# Shaping a minibinder for ATP synthase subunit delta

A tryptophan stands out on the helical surface of our target, ATP synthase subunit delta from Spiroplasma. Its broad ring lies among hydrophobic side chains, with polar and charged residues nearby.

Target sequence: MILNESIISNWGHALFSIAKKENKIESYMEQSNIIIEILKKNQGITKILTTPNIDLDKKLVIVDEVFSKFKFENYIINAIKILVRQKSFIYCRAIFKKLRKNLLEEKHILYGTIWSTVELSDDQIKKIEEKISKKLQENVILINKIDPKLIGGLQVIVKGNTFDGSLRGKLEAIKKSSISNRE

Starting minibinder, 63 residues: MITRKEFEKKMAKLLKKLKKDPNNDEALEQIFDVMEEGSEDGVITDEDYAELLKMIIKIMAKK

A model of the two together, with the target as the first chain:
Amino acid sequence: MILNESIISNWGHALFSIAKKENKIESYMEQSNIIIEILKKNQGITKILTTPNIDLDKKLVIVDEVFSKFKFENYIINAIKILVRQKSFIYCRAIFKKLRKNLLEEKHILYGTIWSTVELSDDQIKKIEEKISKKLQENVILINKIDPKLIGGLQVIVKGNTFDGSLRGKLEAIKKSSISNRE
Amino acid sequence: MITRKEFEKKMAKLLKKLKKDPNNDEALEQIFDVMEEGSEDGVITDEDYAELLKMIIKIMAKK
């Protein structure tokens, strides 16, 4: 456990240092999100890339096939390949989560959640992000999560602040006499 | 057991081998072995370790 945290922290710091020096914080943050999501949804990739009986050359081809279509930064792809060569790919997702954390802290970005009854489009999410960012005077990024039972239809939670920004939510809140005004 | 000067001498030699041939898997494996020894012995800090990782990533990115 202690050794795992050192590997994750050191790799995350190394990649973060590269991103800063090359002034590519946004690019590295976006690509970290992509890698984290790919590995979360495709756990078989990690199993294949960590299996001891598969040839290294085949593993490196798989890395190229899985990741090349996203036009990742060269240093990111090479870091992934080093992790495969050193039999440390099991830490890959955690490393990129650490990198993402460091990048978010550097950008002073607040991460929040949009709870909605149905999936929101990227454009709808972007408009809500802009409104919340302006109100908080911070750089806010929102992840949409679905709750079919959500009263009011839409709720934004950012660092303990709760926002109901929809016109429908405003009307429902007025009719229900401050149902959610308590902490 | 390994001193800071011994660590630096070993690492410089191995990094030179990796720069000459980025596909040298033995050099790469030895680099990580020496880095782990230095970390366990307290000869290098976590910051030192991360700087070495950055150098390795950049060396291998040229290929």

All structures here are computed, and each outcome reflects a prediction about the interface rather than a measurement of binding.

The binder's second helix meets target W11, I82, R85 and Q86, while its third runs from target N10 toward Y75. Each variant is built from the best design so far, called the parent sequence, and compared with it.

## 1. D25P, E51I and K58P

Binder D25 forms a salt bridge with target R85, and E51 has no steady partner. Binder K58 rests on target Y75, near the like charge of K21. With D25P, E51I and K58P, the variant underperforms in silico and has no reliable pose. Proline lacks a backbone amide hydrogen, so it may disturb both contacting helices.

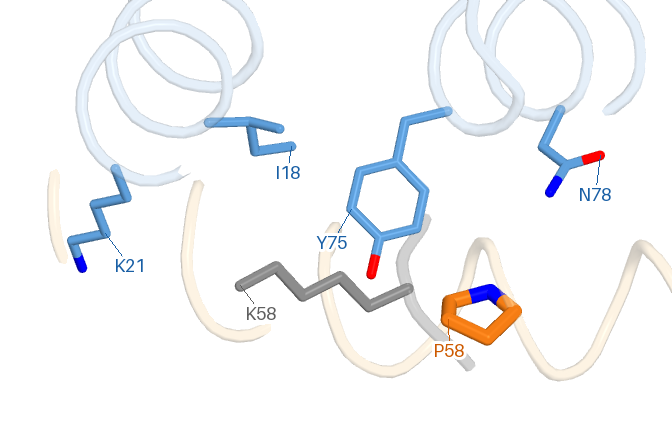
Binder K58P, with the old side chain gray, the new one orange, and target I18, K21, Y75 and N78 blue. The close-ups each come from a single predicted structure, whose polar contacts are dashed; a bond that most other predictions lack is treated as absent in the text.

## 2. D25Y, L28I and E36Y

D25Y replaces the same salt-bridging aspartate, L28I alters a leucine lying against target R85 and Q86, and E36Y changes a position without steady contact. The modelled interaction gets much weaker, and the binder's placement becomes uncertain. Added bulk or altered packing beside R85 could be responsible.

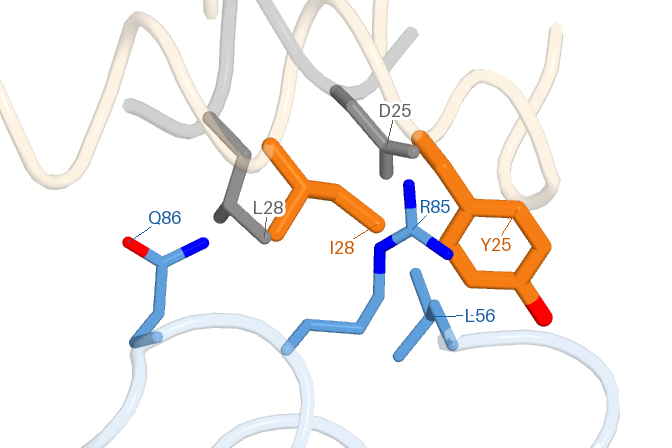
Binder D25Y and L28I beside target L56, R85 and Q86.

## 3. D46R and L53R

In the third helix, D46R changes a residue that grazes target S6 and N10, while L53R changes one seated against N10 and W11. This pair underperforms badly in silico. No dependable pose emerges, but a long, charged arginine plausibly suits the hydrophobic space beside W11 poorly.

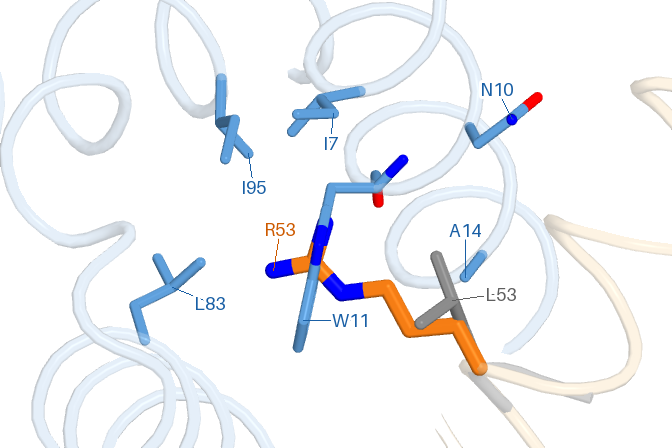
Binder L53R, laid onto the parent's pose, near target I7, N10, W11 and A14.

## 4. F32Y and D46N

F32Y adds a hydroxyl to the ring touching target W11, I82 and Q86, and D46N neutralizes the peripheral aspartate. The result is a far weaker modelled interaction with no settled pose. Burying a hydroxyl without a hydrogen-bond partner is costly, which makes F32Y a suspect, although it is not tested alone.

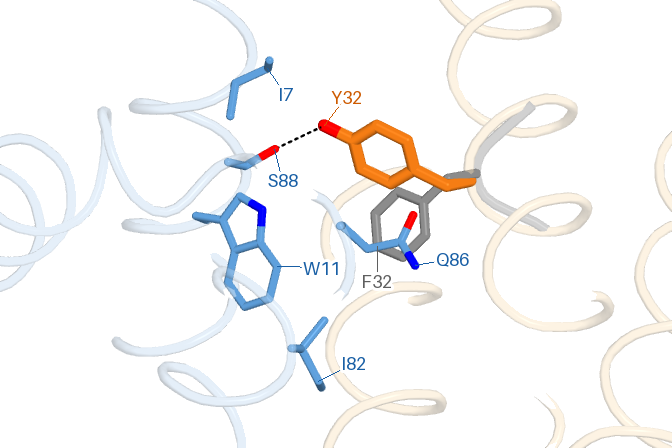
Binder F32Y among target W11, I82 and Q86.

## 5. I57L and A61I

Binder I57 nestles among target W11, I18, Y75, A79 and I82. Just beyond the helix, binder A61 touches target Y75 and N78 and makes a backbone hydrogen bond to N74. Combining I57L with A61I makes the modelled interaction much weaker and leaves the pose unresolved. Both replacements are hydrophobic, so shape or size is the likelier problem.

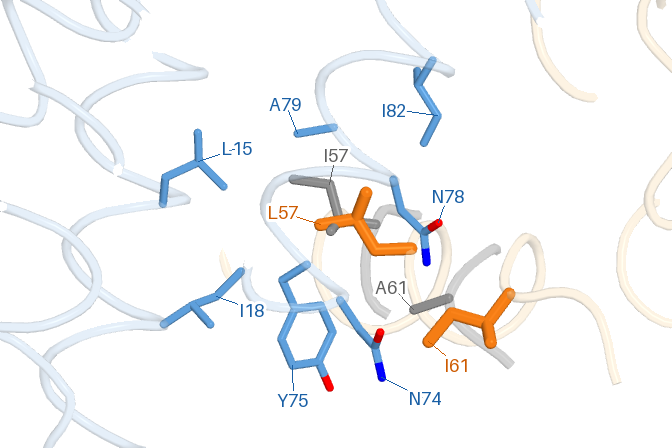
Binder I57L and A61I with target I18, N74, Y75, N78 and I82.

## 6. I57L and A61V

I57L returns to that hydrophobic cluster, now with A61V beside target Y75 and N78. The variant underperforms the parent sequence in silico, again without a trustworthy pose. The loss is smaller than in variant 5, and only position 61 differs, suggesting that valine crowds this spot less than isoleucine.

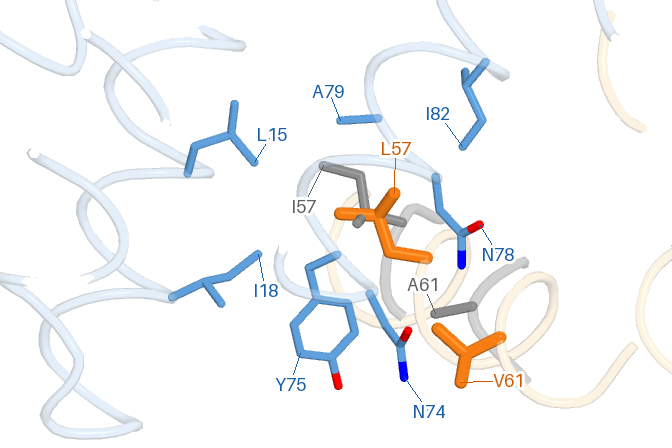
Binder I57L and A61V with target I18, N74, Y75, N78 and I82.

## 7. L28Y and A61I

L28Y enlarges the residue against target R85 and Q86, and A61I enlarges the one against Y75 and N78. In silico, the combination underperforms by a wide margin. Its contacts cannot be assigned with confidence, though crowding at binder position 61 would again fit.

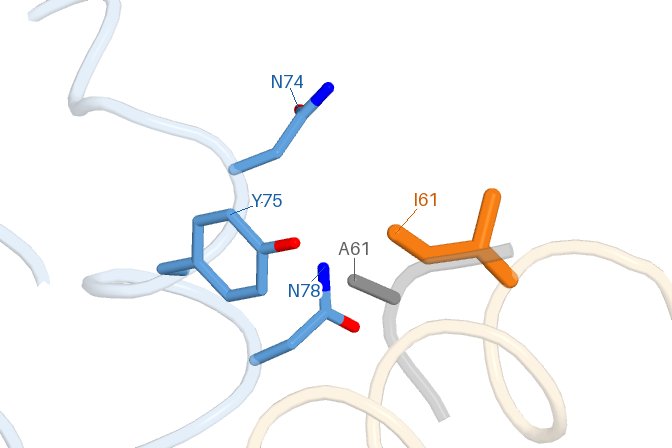
Binder A61I next to target N74, Y75 and N78.

## 8. N23Y, F32W and I57Y

N23Y changes a loop residue that brushes target R85, while F32W and I57Y enlarge side chains that both meet W11 and I82. The modelled interaction weakens sharply, with no clear placement for the binder. The larger rings may not fit between the helices.

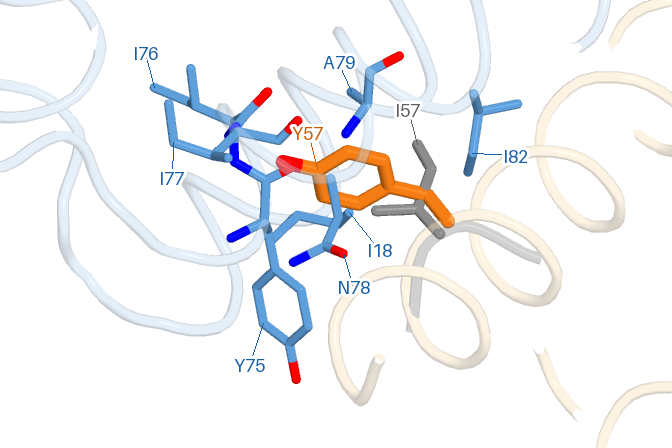
Binder I57Y, laid onto the parent's pose, among target I18, Y75, A79 and I82.

## 9. L28Y, L53I and K58V

Here L28Y, facing target R85 and Q86, joins L53I, facing N10 and W11, and K58V, facing Y75 near K21. The variant performs about level with the parent sequence in silico and is not carried forward.

Binder Y28 adds a hydrogen bond to target Q86, I53 reaches target A14, and V58 keeps target Y75 without the charge repulsion. Binder I57 gains a backbone hydrogen bond to target N78, but F32 loses target W11. These changes may offset each other.

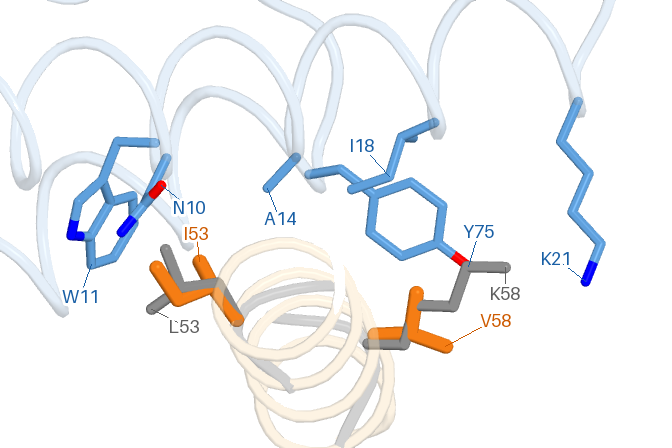
Binder L53I and K58V with target N10, W11, A14, K21 and Y75.

## 10. K54V, I57W and M60W

K54V removes a lysine that hydrogen-bonds to target S17 and leans on I18. I57W and M60W put tryptophans at positions that both touch target I82. A much weaker modelled interaction follows, and the pose is unreliable. Overfilling the hydrophobic patch is a reasonable explanation.

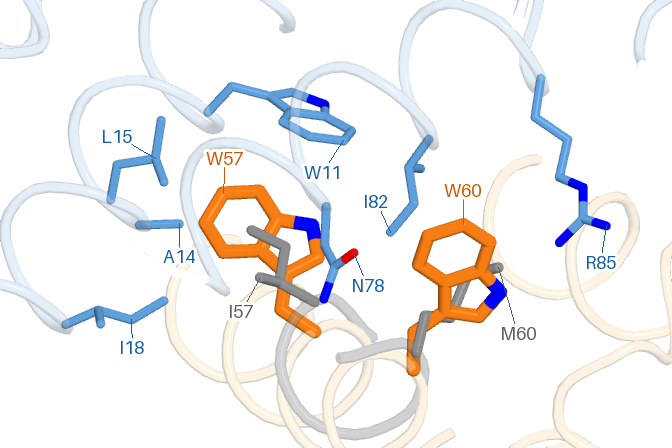
Binder I57W and M60W near target W11, I18, I82 and R85.

## 11. D25Q and D46N

Two acids become amides: D25Q at the salt bridge with target R85, and D46N at the faint contact with S6 and N10. This variant greatly outperforms the starting design in silico and becomes the parent sequence.

Binder Q25 hydrogen-bonds to both the side chain and backbone of target R85, and lies against L56 and R85. Binder N46 settles against target N10. Glutamine's extra reach and ability to donate hydrogen bonds probably help, although either replacement may contribute.

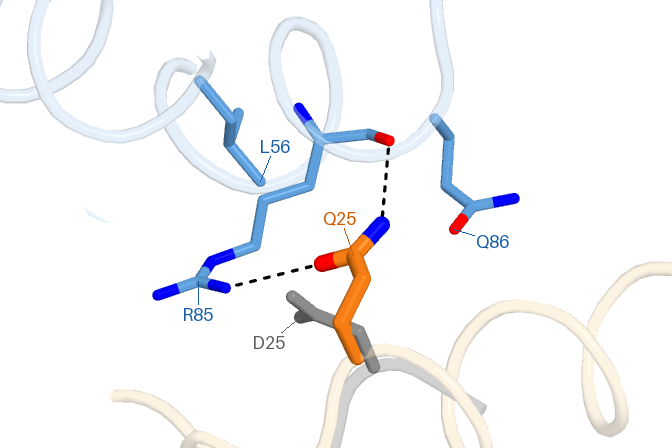
Binder D25Q beside target L56, R85 and Q86.

## 12. L28N, F32L and A61S

L28N puts a polar residue against target R85 and Q86. F32L removes the ring touching W11, I82 and Q86, and A61S adds a hydroxyl near N74, Y75 and N78. Relative to the new parent sequence, the modelled interaction gets far weaker.

The pose shifts. Binder N28 keeps its neighbours, but L32 meets target I7 and Q86, leaving W11 and I82, and S61 only skims target N78. Binder Q25 loses its hydrogen bonds to target R85. New contacts from binder P22, N23 and Q25 apparently cannot compensate.

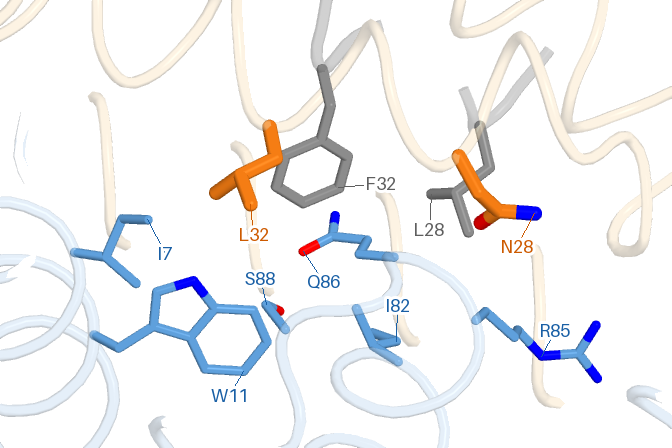
Binder F32L and L28N with target I7, W11, I82, R85 and Q86.

## 13. L28F, A50E and M60E

L28F places a ring by target R85 and Q86. A50E introduces an acid where alanine meets N10 and H13, and M60E does so where methionine meets I82 and R85. The variant underperforms in silico.

Binder F28 reaches target I82, E50 hydrogen-bonds to target H13, and E60 forms a salt bridge with target R85. However, binder Q25, F32 and N46 lose their packing against target R85, W11 and N10, respectively. The added polar bonds may be worth less than the packing lost.

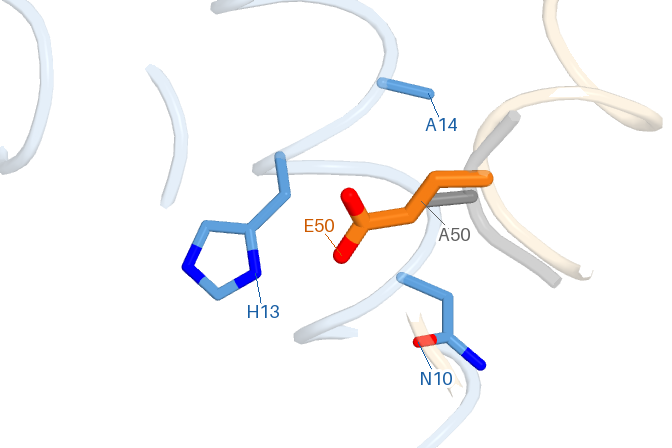
Binder A50E facing target N10, H13 and A14.

## 14. E29N and I57L

E29N alters a residue that just reaches target Q86. I57L reshapes the isoleucine in the hydrophobic cluster, which in this parent also has a backbone hydrogen bond to target N78. The modelled interaction becomes much weaker.

Binder N29 makes only glancing contacts, while L57 loses target I18 and the bond to N78. Packing against target N10 also thins. Together with variants 5 and 6, this suggests a preference for isoleucine's branching, though I57L never appears alone.

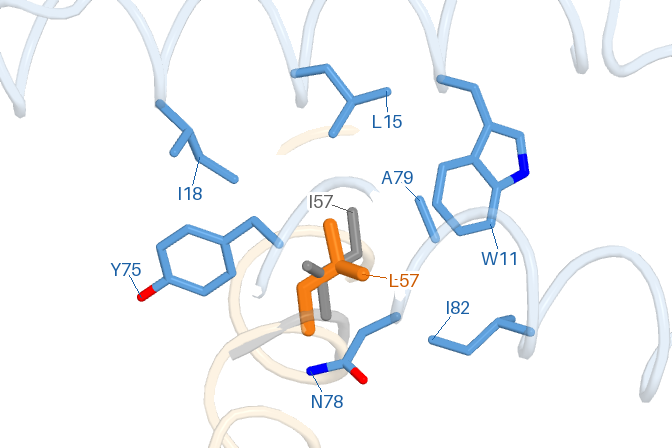
Binder I57L among target W11, I18, Y75, N78 and I82.

## 15. E47Q, L53I and K54A

E47Q changes a residue with no steady partner. L53I reshapes one now touching target N10, W11 and A14, and K54A trims the lysine contacting S17 and I18. The variant outperforms the parent sequence in silico, and all three replacements are kept.

Binder I53 retains the same neighbours, A54 fits against target A14 and I18, and Q47 still lacks a steady contact. The hydrogen bonds from binder 54 to target S17 and from A61 to target N74 disappear, as does the packing of binder N46. Alanine may let the helices sit more snugly, but the contacts alone do not explain the gain.

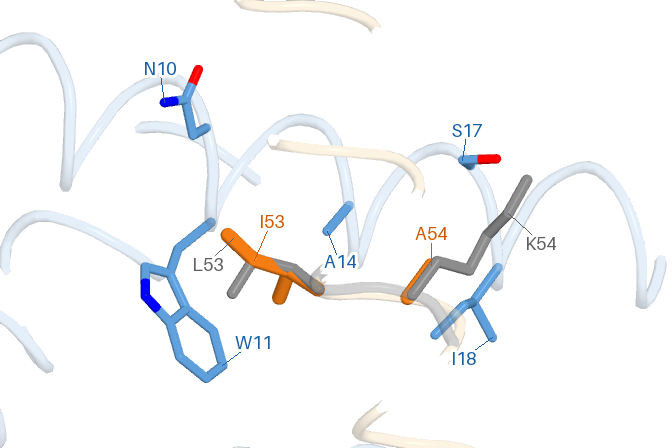
Binder L53I and K54A with target N10, W11, A14, S17 and I18.

## What this target wants from a binder

Variant 15 is the best design overall. It carries D25Q, D46N, E47Q, L53I and K54A, and far outperforms the start in silico.

Final sequence: MITRKEFEKKMAKLLKKLKKDPNNQEALEQIFDVMEEGSEDGVITNQDYAELIAMIIKIMAKK

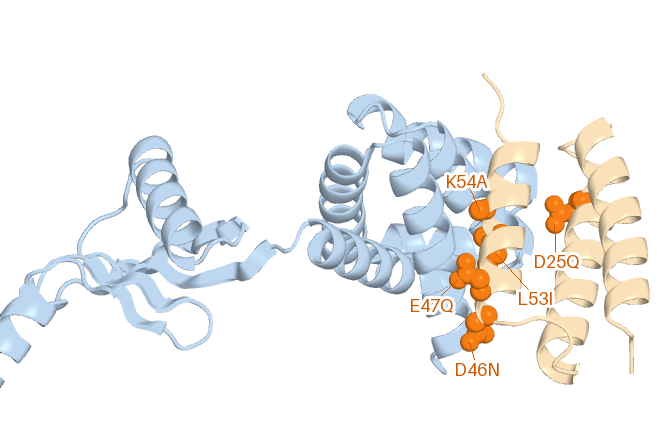
The final complex, with the target pale blue, the binder pale orange, and side chains that differ from the start as orange spheres.

The predictions favor a closely fitted hydrophobic centre. Binder F32 and I57 cover target W11 and I82, with leucine or isoleucine at 53 and methionine at 60 alongside. The best design has alanines at 50, 54 and 61. At the polar edge, it uses glutamine at 25 to hydrogen-bond with target R85, and leucine at 28 to lie against R85 and Q86.

The same predictions argue against helix prolines, charge at binder 53 or 60, larger residues at 61, and the replacements tried at 32 and 57, even conservative ones. Because every variant combines replacements, these preferences for individual positions remain inferences.